The target is the HTH-type transcriptional regulator CmtR.

Target sequence: MLTVAPDIEVLARFGRALADPIRCRLLLALREGPAHPSDLADKLGISRTRLSNHLACLRDCGVVVTVPVGRRIRYELADERLGHALDDLRAAVVAVAADRSCPDAETEGCC

Starting minibinder: MEIKTFRLRFKDEPDEILTVTAEIEDGNIFPISASGLDPEEFEDLYFWLAERPDRLELVEILN

Folding the sequences together gives this model.
Amino acid sequence: MLTVAPDIEVLARFGRALADPIRCRLLLALREGPAHPSDLADKLGISRTRLSNHLACLRDCGVVVTVPVGRRIRYELADERLGHALDDLRAAVVAVAADRSCPDAETEGCC
Amino acid sequence: MEIKTFRLRFKDEPDEILTVTAEIEDGNIFPISASGLDPEEFEDLYFWLAERPDRLELVEILN
Repeated sequence: MLTVAPDIEVLARFGRALADPIRCRLLLALREGPAHPSDLADKLGISRTRLSNHLACLRDCGVVVTVPVGRRIRYELADERLGHALDDLRAAVVAVAADRSCPDAETEGCC
Repeated sequence: MEIKTFRLRFKDEPDEILTVTAEIEDGNIFPISASGLDPEEFEDLYFWLAERPDRLELVEILN
């Protein structure tokens, strides 16, 4: 029997994918549709090297896939349900942020 | 920093060999030019080399 990947581990990987503002912008850009990396780099105003590192992280986390199309590369969200989850998280975060206070007792900084 | 010219191909296009000139820095490959690619294909070459080298095959190094 194969080891079942627990939901906790999958959620934690998704959390790590979101723990960077540039990766959040990447995921939201891909929510709008598949994109080539040059378009993503231009849109985010970052170098190809920085973009490549972030895309590799998102791919390794399982939330983004690379799609070869002939001699071009296209990036997409790995599952449409991730796009819906991003929409819900974005809406919830905006609602919370309007009156949010972060606990400030810790130096590790959850926020 | 080092500039190299080499030939490579996409594994799914074994008869189509590309000649690439690239800057090599700290193990990273930064394409400068490539024969056999149109401009949009060339823009993606960096990402092929960085993220999907498994789809490429080095044919020979020219310098």

Every structure and binding effect described here is a computational prediction, not a measurement.

## Design 1

What do the binder mutations Leu37Asp, Tyr46Gln, Phe47Met and Glu51Asn do?

Computed binding drops sharply, so the starting design remains the baseline. In the binder's helix, Phe47 had rested against target Pro37 and Leu51, and Glu51 had paired with target Arg59. Disturbing these may matter, but no reliable complex emerges.

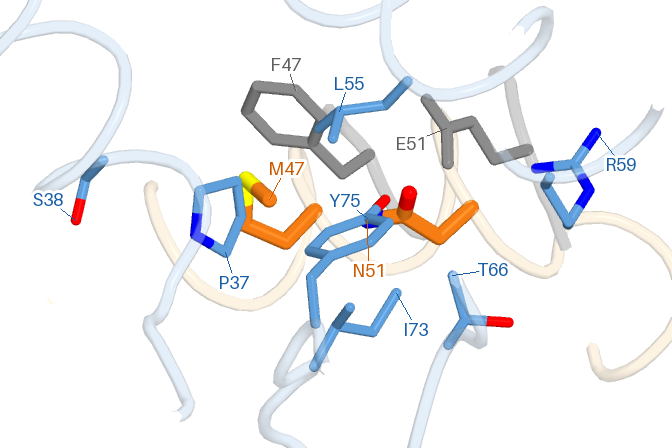
Phe47Met and Glu51Asn overlaid on the baseline pose, with old side chains gray, new ones orange and target residues, including Pro37 and Arg59, blue. Throughout, dashed lines are the polar contacts of just the one model drawn; the description keeps to bonds found in a majority of the models.

## Design 2

How does the helix take Tyr46Gln with Glu51Asp?

The modelled interface improves, making this the baseline. Gln46 gives up the ring's packing but still hydrogen-bonds to target Thr49. The shorter Asp51 keeps the salt bridge to target Arg59 and hydrogen bond to Tyr75, and adds contact with Thr66. Binder Phe47 now reaches target Leu55, suggesting a closer fit.

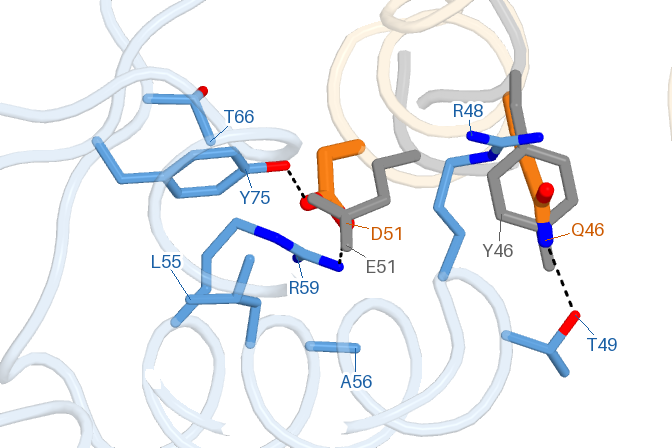
Glu51Asp and Tyr46Gln beside target Thr49, Arg59 and Tyr75.

## Design 3

What follows from Phe10Tyr, Gly36Ile, Trp48Leu and Arg52Phe?

This is a much poorer predicted binder. Gly36, in a loop, and Trp48, in the helix, had both hydrogen-bonded to target Arg71. Their replacements only graze it, probably loosening the hold on that target loop.

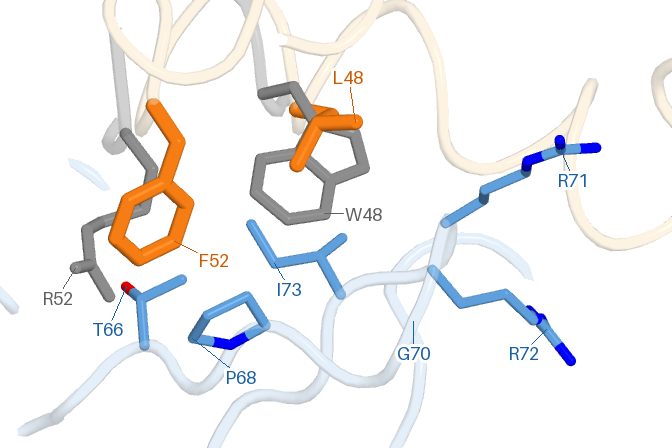
Trp48Leu and Arg52Phe near target Pro68, Arg71 and Ile73.

## Design 4

Do Leu18Val, Glu41Thr, Asp44Leu and Trp48Phe help?

No, computed binding falls steeply, and the binder's placement is uncertain. The helix acids Glu41 and Asp44 had formed salt bridges with target Arg71 and Arg72, which neutral side chains cannot replace.

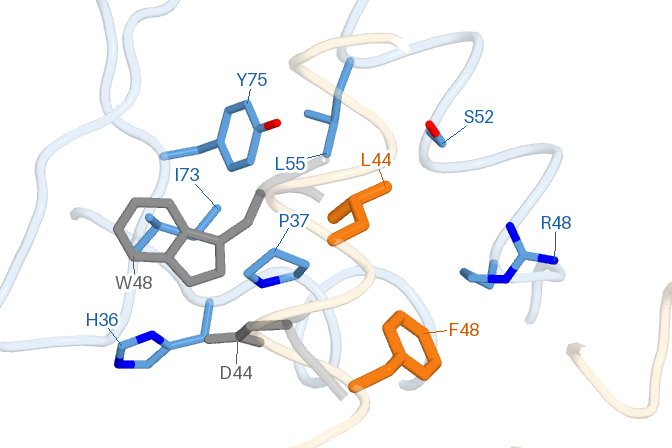
Asp44Leu and Trp48Phe with target Pro37 and Ile73.

## Design 5

What about Leu37Trp with Phe47Val?

A far weaker binder is expected, with no dependable pose. Loop residue Leu37 had touched target Arg71, while Phe47 lay against target Pro37, Leu51 and Leu55. Valine may be too small for that hydrophobic patch, though the bulky tryptophan could also be responsible.

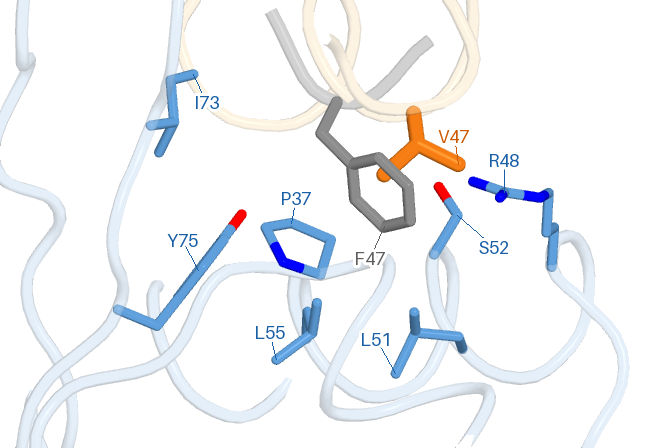
Phe47Val with target Pro37, Leu51 and Leu55.

## Design 6

How do Leu18Phe, Glu40Asp, Phe47Tyr and Ala50Gly fare?

The modelled interface deteriorates. Tyr47 keeps much of the ring's packing and hydrogen-bonds to the backbone of target Arg48, but binder Gln46 loses its bond to target Thr49. Glycine may also destabilize the helix.

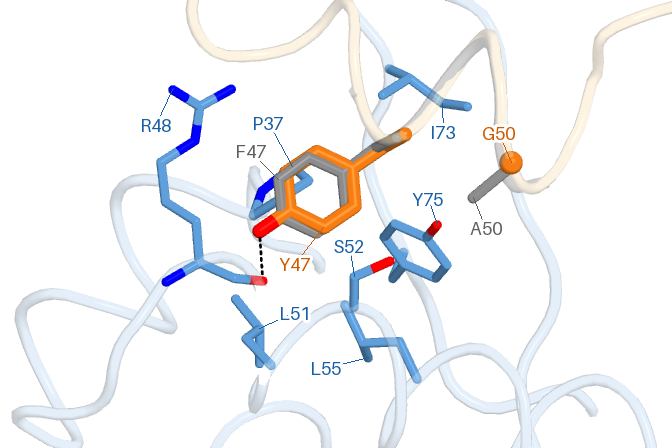
Phe47Tyr and Ala50Gly near target Arg48, Ser52 and Leu55.

## Design 7

What happens with Glu43Gln, Asp44Phe, Phe47Thr and Arg55Tyr?

Computed binding goes far down, leaving no trustworthy pose. Asp44 had bonded to target Arg72 and the backbone of Ile73. Removing both its charge and the Phe47 ring plausibly strips the helix of two anchors.

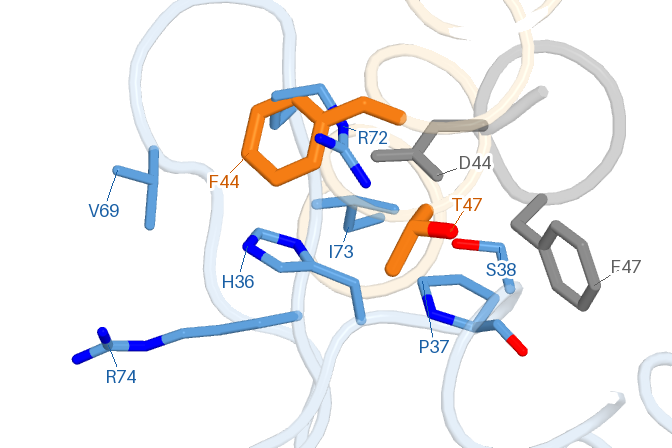
Asp44Phe and Phe47Thr overlaid on the baseline pose, with target Pro37, Arg72 and Ile73.

## Design 8

Where do Phe10Tyr, Gly36Asn, Glu40Asp and Asp51His lead?

They give a better predicted binder, the new baseline. His51 trades the salt bridge with target Arg59 for a backbone hydrogen bond, keeps its bond to Tyr75, and gains bonds to Ser52 and packing against Leu55. A polar ring seems to suit this mixed surface, although its effect is not isolated. The other mutated residues keep their partners, target Arg71 and Arg72.

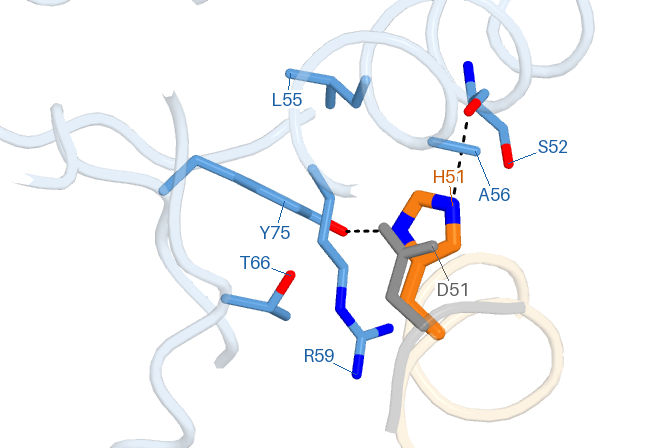
Asp51His among target Ser52, Leu55, Arg59 and Tyr75.

## Design 9

What do Asp12Ser, Ile29Val, Glu43Asp and Trp48Phe bring?

Computed binding holds about level, and the baseline stays. Phe48 covers the same target residues as tryptophan but cannot hydrogen-bond to the Arg71 backbone. A new salt bridge from Asp43 to target Arg48 may compensate.

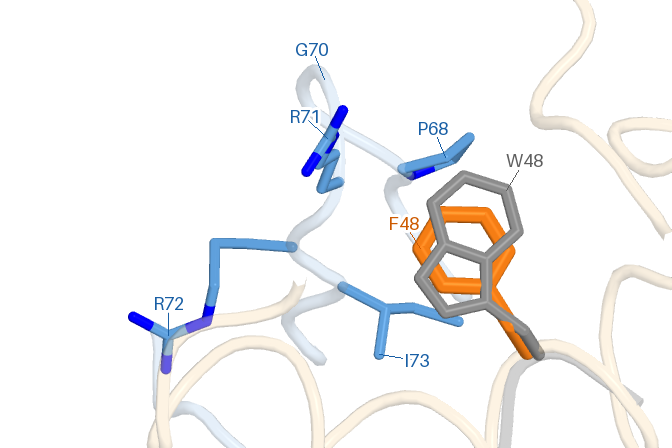
Trp48Phe beside target Pro68, Arg71, Arg72 and Ile73.

## Design 10

How do Tyr10Phe, Gln46His, Trp48Phe and His51Asp work together?

The result is expected to be a weaker binder. Asp51 regains the salt bridge to target Arg59 but leaves Ser52 and Leu55. His46 and Phe48 lack their predecessors' hydrogen bonds to target Thr49 and Arg71, so several losses may add up.

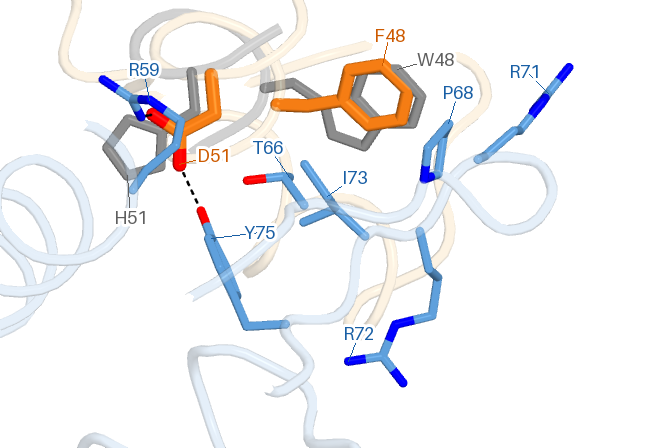
His51Asp and Trp48Phe with target Arg59, Arg71 and Tyr75.

## Design 11

What is the effect of Met1Pro, Leu18His, Glu43Asp and His51Asn?

The modelled interface deteriorates greatly. Asn51 keeps only the backbone hydrogen bond to target Arg59, losing Ser52, Leu55 and Tyr75. New packing between His18, on a binder strand, and target Arg71 apparently cannot make up for this.

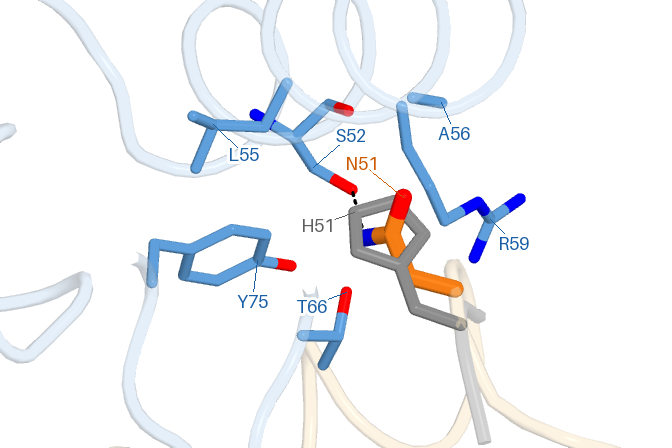
His51Asn near target Ser52, Arg59 and Tyr75.

## Design 12

And Glu13Asp, Asp40Asn, Asp44Leu and Arg55Val?

Computed binding plunges, and the binder cannot be placed with confidence. Asp40 and Asp44 had both formed salt bridges with target Arg72, so leaving its positive charge unmatched is a plausible cause.

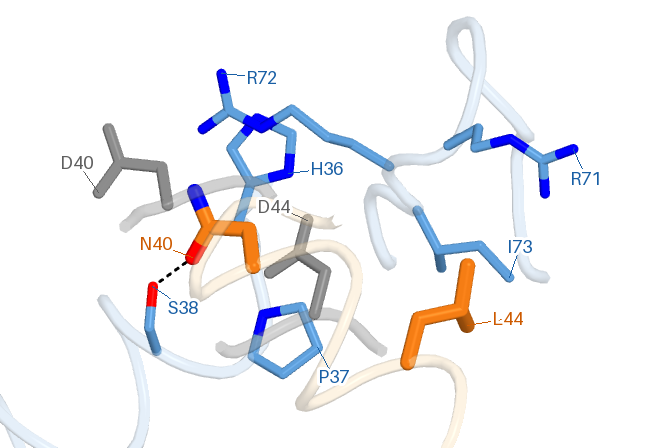
Asp44Leu and Asp40Asn with target Pro37, Arg72 and Ile73.

## Design 13

Do Leu18His, Glu43Asp, Trp48Ile and Arg52Ala help?

Yes, computed binding goes up, and all four enter the baseline. Asp43 forms a salt bridge and backbone hydrogen bond with target Arg48, which glutamate only brushed. Ile48 retains target Arg72 and Ile73 but loses Pro68 and Arg71, while His18 and Ala52 hardly reach the target. Binder Tyr10 and Arg55 gain hydrogen bonds to the backbone of target Arg71 and Gly70, perhaps because smaller side chains let that loop settle closer.

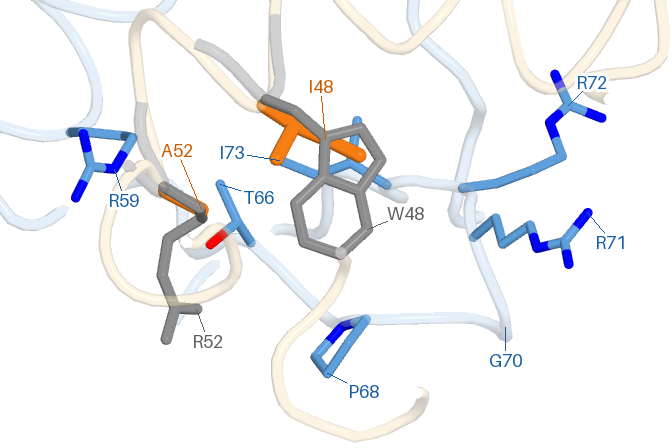
Trp48Ile and Arg52Ala beside target Pro68, Arg72 and Ile73.

## Design 14

What comes of Tyr10Phe, Phe30Ile, His51Asp and Arg55Ser?

This is a poorer predicted binder. Phe10, on a strand, and Ser55, in a loop, lose the hydrogen bonds to the target backbone from Gly70 to Arg72. Asp51 again gives up target Ser52 and Leu55, and Ile30 only skims target Thr49, where phenylalanine had packed.

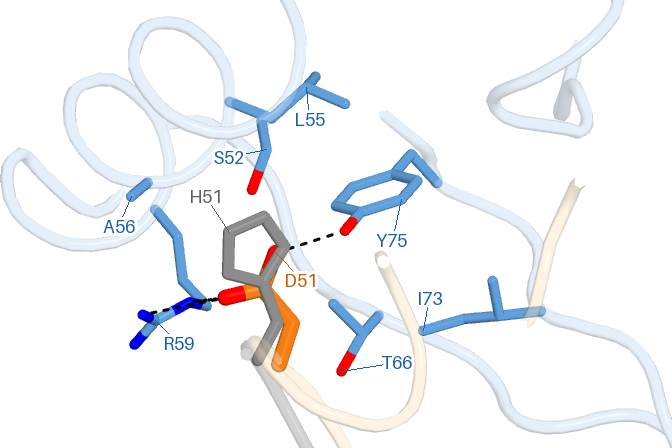
His51Asp with target Ser52, Leu55 and Arg59.

## Design 15

How does the binder respond to Glu16Leu, Asp40Met, Glu41Tyr and Arg55Phe?

Its modelled interface deteriorates severely. Met40, Tyr41 and Phe55 still lie against the target, but their positions lose salt bridges or hydrogen bonds to target Gly70, Arg71 and Arg72. Packing alone seems a poor substitute around these arginines.

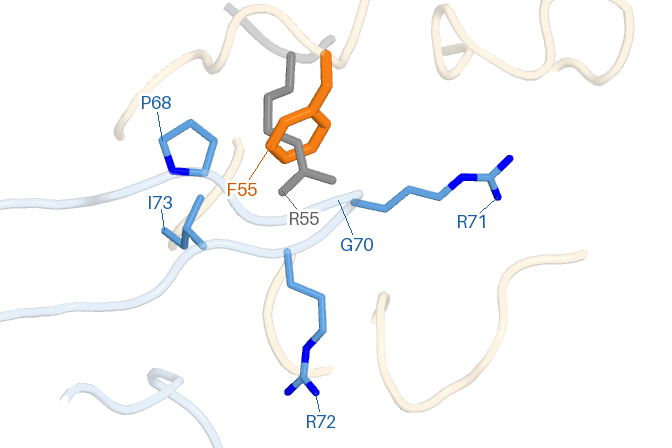
Arg55Phe near target Pro68, Gly70 and Arg71, with the old binder overlaid on the new pose.

## Design 16

What do Glu41Gln, Phe47His, Ile48Leu and His51Ile do in the helix?

A much weaker binder is expected. Gln41 loses the salt bridge to target Arg71, His47 leaves target Arg48 and Leu51, and Ile51 cannot hydrogen-bond to target Ser52 or Tyr75. Polarity now appears mismatched at binder positions 47 and 51.

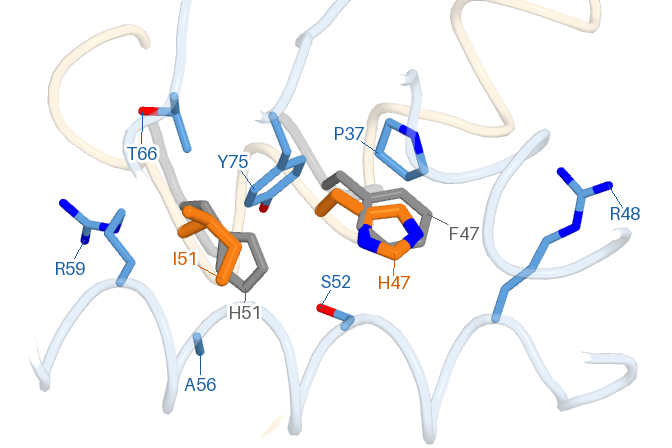
Phe47His and His51Ile with target Pro37, Ser52 and Tyr75.

## Design 17

What changes with Tyr10Gly, Phe42Asp, Phe47Met and Arg55Asn?

Computed binding goes down heavily, with no credible complex to show why. Tyr10 and Arg55 had bonded to the target backbone around Arg71, and flexible methionine may replace Phe47's flat ring poorly.

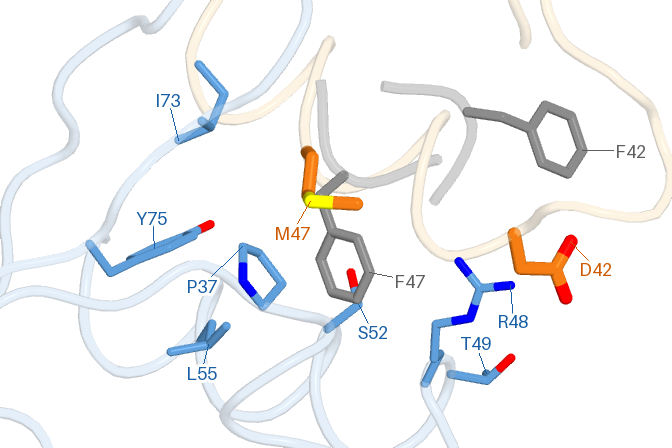
Phe47Met and Phe42Asp with target Pro37, Arg48 and Leu55.

## What CmtR wants from a binder

Design 13 is the best overall, a far better predicted binder than the start. It carries Phe10Tyr, Leu18His, Gly36Asn, Glu40Asp, Glu43Asp, Tyr46Gln, Trp48Ile, Glu51His and Arg52Ala.

Final sequence: MEIKTFRLRYKDEPDEIHTVTAEIEDGNIFPISASNLDPDEFDDLQFILAHAPDRLELVEILN

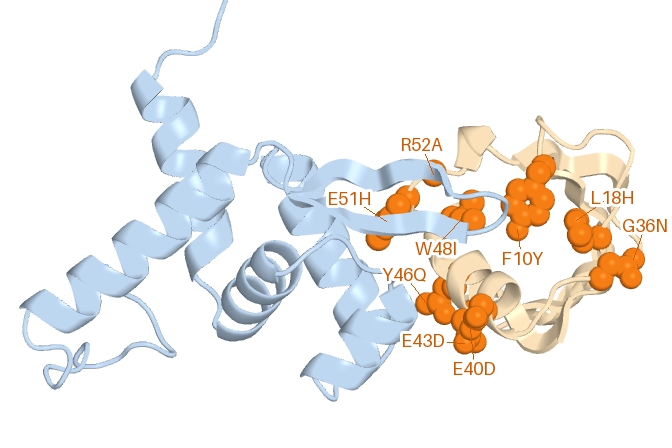
The final complex, with the target pale blue, the binder pale orange and side chains that differ from the start as orange spheres.

Because mutations always came in groups, preferences at single positions are inferences. The predictions favor binder acids facing the target's arginines: Glu13 and Glu41 for Arg71, Asp40 and Asp44 for Arg72, and Asp43 for Arg48. They also favor two rings on the binder's helix: hydrophobic Phe47 against target Pro37, Leu51 and Leu55, and polar His51 bonding to target Ser52 and Tyr75. Binder Tyr10 and Arg55 supply hydrogen bonds to the target backbone around Arg71.

Binder position 48 accepts tryptophan, phenylalanine or isoleucine in suitable company, though both designs with leucine there fare badly. The predictions argue against replacing Phe47, His51 or Arg55, and against trading the acids that face target Arg71 and Arg72, especially Asp44, for hydrophobic side chains.